The target is the Cren protein from Ignisphaera aggregans: MGLKHKKYIYVARADGYYVKIRVLKSRTDEESRYMVIGPKVREPPLNAQVIREDQLPDKIKTELYTV

The starting binder is a nanobody (VHH): EVQLVESGGGLVQAGGSLRLSCAASGRTDSLDSEGWFRQAPGKERTFVARIYFDGGHTYYADSVKGRFTISRDNAKNTVYLQMNSLKPEDTAIYYCAAAEPGYRLGRFTYWGQGTQVTVSS

Folding the sequences together gives this model.
Amino acid sequence: MGLKHKKYIYVARADGYYVKIRVLKSRTDEESRYMVIGPKVREPPLNAQVIREDQLPDKIKTELYTV
Amino acid sequence: EVQLVESGGGLVQAGGSLRLSCAASGRTDSLDSEGWFRQAPGKERTFVARIYFDGGHTYYADSVKGRFTISRDNAKNTVYLQMNSLKPEDTAIYYCAAAEPGYRLGRFTYWGQGTQVTVSS
């Protein structure tokens, strides 16, 4: 399993916080493709990739708010 | 470059309802979402609700779920917050906010001046 199968990005929560997640691109099941890492932060790293939470499965969106 | 004007605040008895409006003007075609925040006396500003314009996805703080509804009239560039079953702890200045993804995805870049909501017991 090479590094191209793992990716760390940040999710913009609707409330204005950001949460680090891990993307496992080799997974076919959408719910297992993402791992919520945290913690929540006010500002992600300067050059971090950011996506909206509405692009994620509902289970993952719920987990974003547990951190 | 975008102006937001809140209206609809006031004094209401506990258990009552209010509808807040947020009218947006200026370069509104660059916005992807609007939301509401509130600030109670002596407290930090906290998230209430957000609506994304693409797809109409809505998000709520746990403290208001089931009581508040955010909605948008696209033709009027106006976002509403219907507040039902109001409680004294909902007393706050309510701020409308809008996000322009070109600055930083997810960040609220424009803010209104606020409208006071007071819920008496």

Numbering runs sequentially along each chain, without an antibody scheme. All structures and binding outcomes here are computed predictions, not measurements.

The site spans the target's strand residues A12, R13, G16, Y18 and V50 to R52, loop residues including A14, D15 and E43 to L46, and helical E53 and D54.

In the binder's CDR3, L105 and R107 make backbone hydrogen bonds with target Y18. L105 also rests on target V50, I51 and R52, R107 pairs with target E43, and R104 lies along target P44 and P45. Binder F47, R50 and Y59 gather around target A14, binder D32 and Y52 meet target R52, and binder H57 touches target D54.

Each variant is compared with the reference, the best design so far.

## Variant 1

Y to I at position 52, D to H at 54 and R to N at 104 are together predicted to weaken binding. Both CDR2 positions lose touch with target R52. The shorter N104 gives up target P44 and P45 for V50 to R52, and the pose shifts. Despite new contacts elsewhere, binder L105 leaves target V50 and I51, and binder R107 loses its bond to target Y18, suggesting a poorer seat for CDR3.

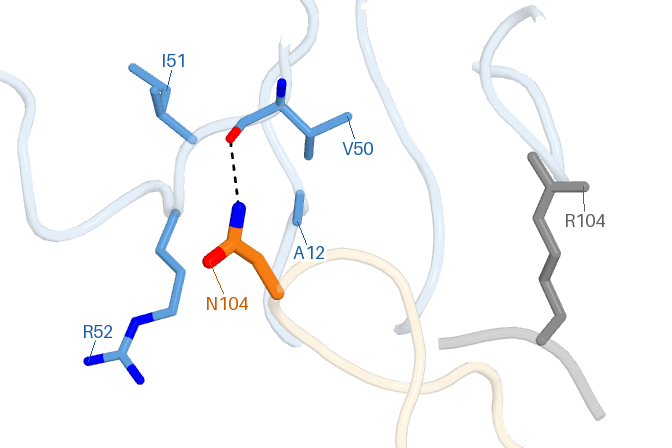
R to N at 104 near target A12, V50, I51 and R52, with the old binder laid onto the new pose (old side chain gray, new orange, target blue). Dashes in these pictures mark polar contacts in a single prediction; the text follows the consensus of the predictions, so the two can differ.

## Variant 2

With D to E at position 54, Y to F at 59 and G to L at 106, predicted affinity falls sharply. No reliable pose emerges. In the reference, binder Y59 lies against target A14 and E53, and G106 grazes target A12 and Y18. Losing the hydroxyl or crowding the glycine's space could be responsible, and the longer acid at 54 cannot be cleared either.

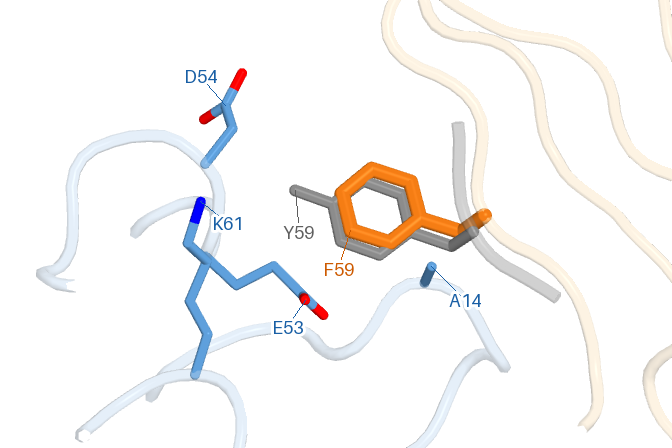
Y to F at 59, with target A14, E53, D54 and K61.

## Variant 3

This variant carries Y to F at position 52 and Y to R at 59, and is predicted to bind far more weakly. It has no dependable placement on the target. Both tyrosines supply packing in the reference, against target R52 and against A14 and E53 respectively. Arginine might seem a good partner for E53, but it replaces a rigid ring with a flexible chain.

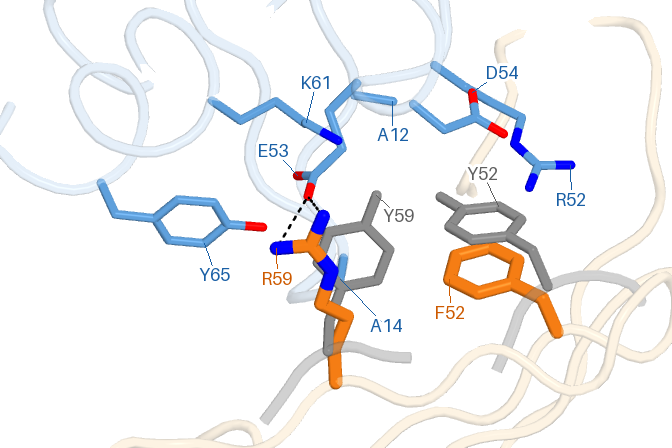
Y to R at 59 and Y to F at 52, with target A12, A14, R52, E53, D54, K61 and Y65.

## Variant 4

Pairing Y to F at position 59 with G to P at 106 is predicted to weaken binding greatly. The pose is again uncertain. Proline restricts the backbone between the two binder residues that bond to target Y18, which could distort the loop. Since variant 2 also changes both 59 and 106, their effects remain entangled.

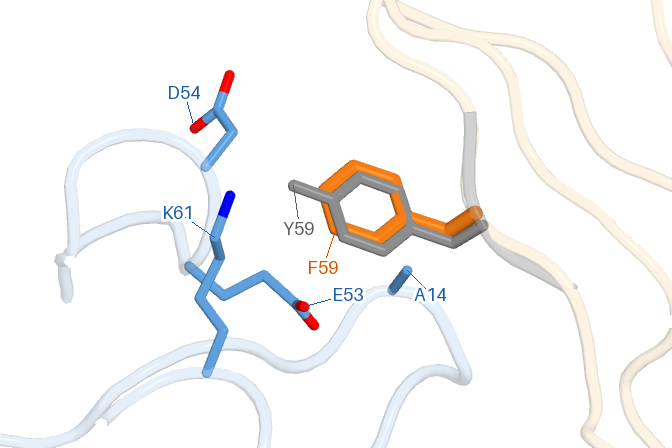
Y to F at 59, beside target A14, E53, D54 and K61.

## Variant 5

Predicted affinity falls steeply with R to K at position 50 and Y to I at 52. No convincing complex forms. Binder R50 normally packs against target A14 and hydrogen bonds to its backbone; lysine keeps the charge but lacks the flat, branched hydrogen-bonding group. Variant 1 retains a pose with I52, which casts some suspicion on the lysine without isolating it.

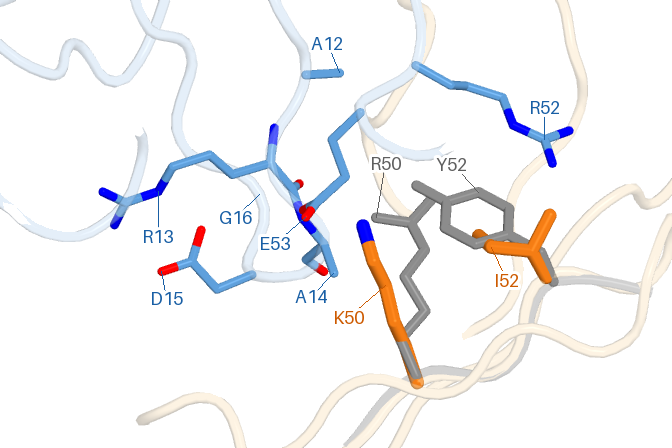
R to K at 50 and Y to I at 52, laid onto the earlier design's pose, with target A12 to G16, R52 and E53.

## Variant 6

Y to L at position 52, R to K at 104 and F to W at 108 give a large fall in predicted affinity. Without a trustworthy pose, only the old contacts can guide us. The mutations remove the ring on target R52, alter the side chain that bonds to the backbone of target P45, and add bulk near target A14. Any of these could matter.

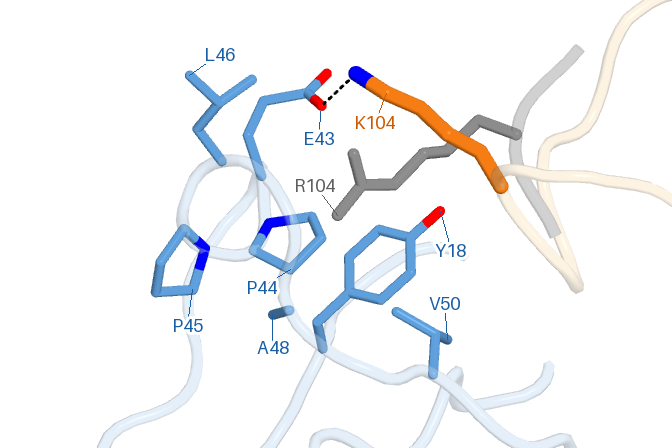
R to K at 104, with target Y18, E43 to L46, A48 and V50.

## Variant 7

P to I at position 101 and L to V at 105 leave predicted affinity about the same. Position 101 has no lasting target contact with either residue. Valine keeps both the backbone bond to target Y18 and the packing on V50, I51 and R52, so leucine's extra length appears unnecessary.

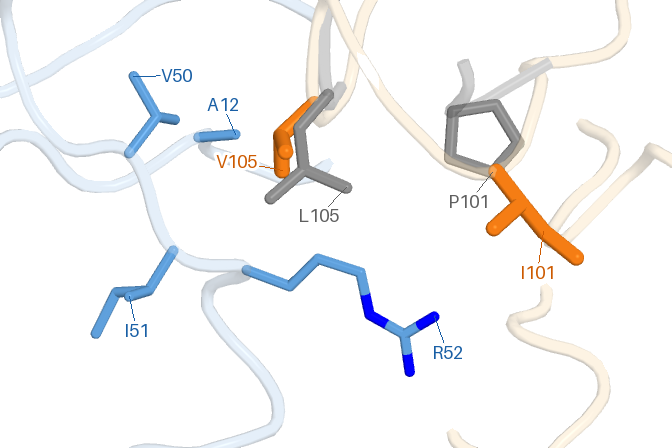
L to V at 105 and P to I at 101, with target A12, V50, I51 and R52.

## Variant 8

G to N at position 55 with T to V at 109 is predicted to strengthen binding. Where glycine makes no steady contact, N55 hydrogen bonds to target D54, an amide being a natural donor to a carboxylate. Binder R104 also gains a bond to the backbone of target A48. Position 109 stays off the interface, so N55 is the likelier contributor, though it is not tested alone. Both mutations enter the reference.

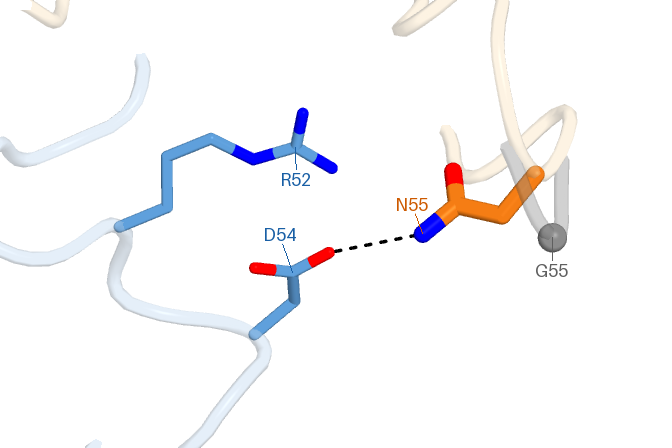
G to N at 55, with target R52 and D54.

## Variant 9

Predicted affinity holds steady with A to S at position 99 and P to I at 101. Neither position engages the target before or after. Binder R104 loses its new bond to target A48, which suggests that this bond counts for little by itself.

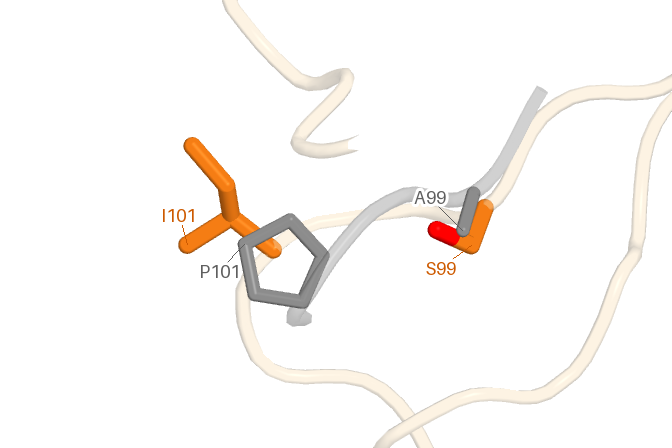
A to S at 99 and P to I at 101, with no target residue close enough to draw.

## Variant 10

With E to A at position 100, G to N at 102 and L to P at 105, the binder is predicted to bind about as tightly as the reference. Positions 100 and 102 make no steady contacts. P105 still packs against target V50 but lets go of I51 and R52, while binder D32 regains its salt bridge to target R52. The backbone bond to target Y18 survives, presumably through the carbonyl, since proline has no amide hydrogen.

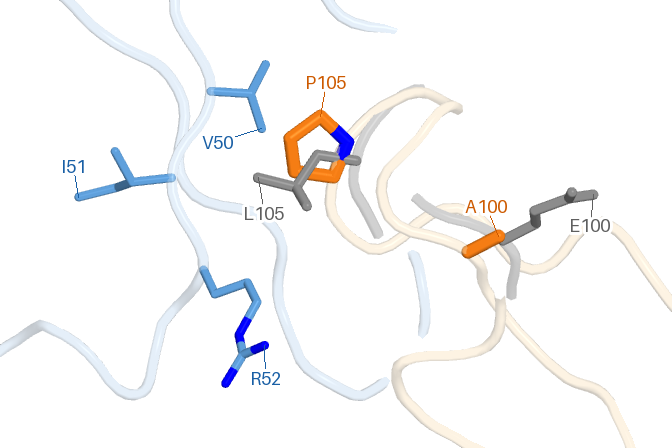
L to P at 105 and E to A at 100, with target V50, I51 and R52.

## Variant 11

R to G at position 50 and R to S at 104 are predicted to weaken binding severely. The binder finds no credible pose. In the reference these arginines reach the target backbone, R50 at A14 and R104 at P45 and A48. Glycine has no side chain, and serine is probably too short to substitute.

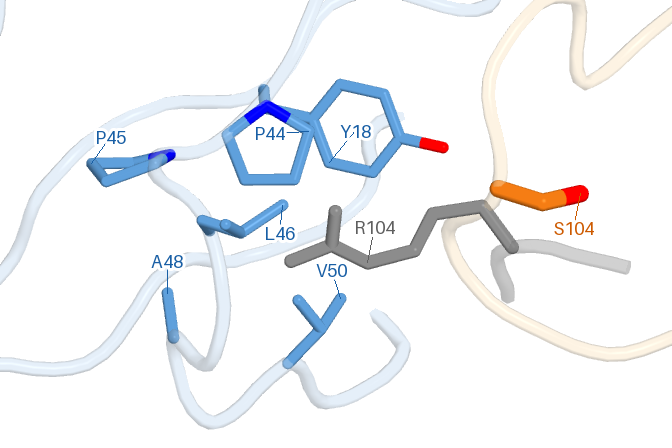
R to S at 104, with target Y18, P44 to L46, A48 and V50.

## Variant 12

D to S at position 29, E to A at 100 and L to P at 105 make no real difference to predicted affinity. Positions 29 and 100 lack steady target contacts, and P105 again keeps only target Y18 and V50. This time no salt bridge is gained, so the packing of 105 on target I51 and R52 looks dispensable.

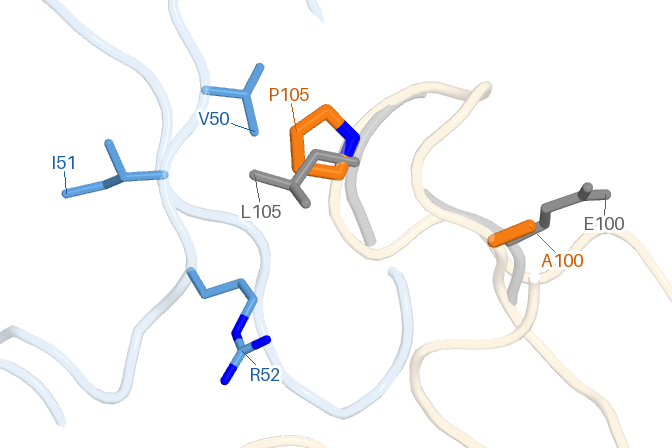
L to P at 105 and E to A at 100, beside target V50, I51 and R52.

## Variant 13

The combination of R to M at position 50, N to D at 55 and F to D at 108 is predicted to bind much more weakly. Its placement is unresolved. Methionine cannot reproduce arginine's hydrogen bond to target A14, and D55 puts an acid where an amide bonded to target D54. D108 replaces a ring resting on target G16 with another charge. All three are plausible liabilities.

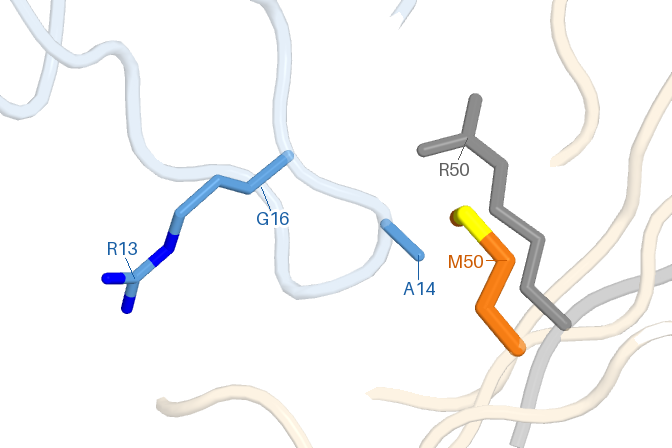
R to M at 50, with target R13, A14 and G16.

## Variant 14

With E to V at position 34, H to N at 57 and E to A at 100, predicted affinity rises. Binder H57 only brushes target D54 in the reference, whereas N57 hydrogen bonds to it, joining N55 on the same acid. Positions 34 and 100 have no steady target contact, and A100 has already appeared in two neutral variants. That points toward N57, although an indirect effect of V34 remains possible. All three are carried forward.

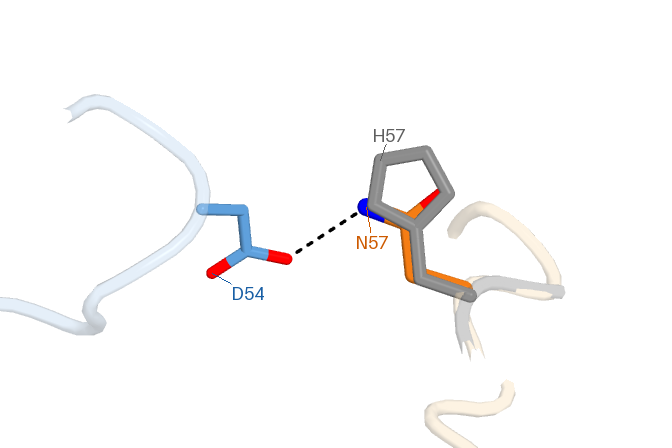
H to N at 57, with target D54.

## Variant 15

P to I at position 101 and L to P at 105 leave predicted binding essentially unchanged. I101 stays clear of the target. P105 once more holds target Y18 and V50 while releasing I51 and R52, so the tolerance for proline seems to persist in the new reference.

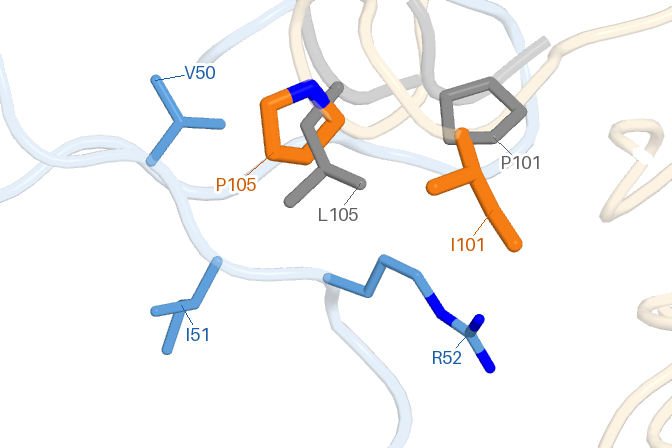
L to P at 105 and P to I at 101, with target V50, I51 and R52.

## Variant 16

Predicted affinity falls with Y to F at position 52 and R to H at 107. F52 still packs against target R52. H107 keeps the backbone bond to target Y18 but loses the salt bridge to E43, as expected of a shorter, mostly neutral side chain. A new bond from binder R104 to the backbone of target L46 does not compensate. The lost ion pair is the most visible explanation, though the missing hydroxyl at 52 may contribute.

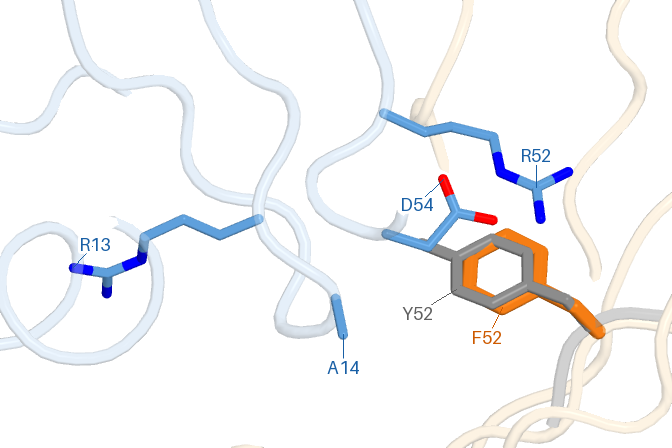
Y to F at 52, with target R13, A14, R52 and D54.

## What the target wants

The best design overall is variant 14: EVQLVESGGGLVQAGGSLRLSCAASGRTDSLDSVGWFRQAPGKERTFVARIYFDNGNTYYADSVKGRFTISRDNAKNTVYLQMNSLKPEDTAIYYCAAAAPGYRLGRFVYWGQGTQVTVSS

It is predicted to bind far more tightly than the starting nanobody, with a confidently modelled interface. It carries E to V at position 34, G to N at 55, H to N at 57, E to A at 100 and T to V at 109.

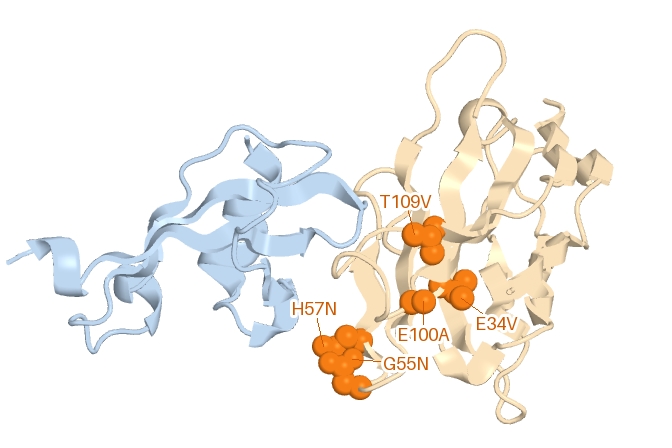
The whole final complex, target pale blue and binder pale orange, with side chains that differ from the start as orange spheres.

The predictions favor neutral hydrogen-bond donors facing target D54, supplied by binder N55 and N57. Around target A14 they favor arginine at 50 and tyrosine at 59, alongside F47, with F108 on nearby target G16. Target R52 is met by binder Y52 and a salt bridge from binder D54.

In CDR3, they favor arginine at 104 for the backbone of target P45 and A48, arginine at 107 for target E43, and glycine at 106. Position 105 accepts leucine, valine or proline, each keeping the backbone bond to target Y18 and the packing on V50. The substitutions tried at 29 and 99 to 102 appear well tolerated.

Avoid replacing binder R50, Y52, Y59, R104, G106 or R107, even conservatively, and be wary of acids at 55 and 108. These cautions all come from combined mutations, but every variant containing such a change is predicted to bind more weakly.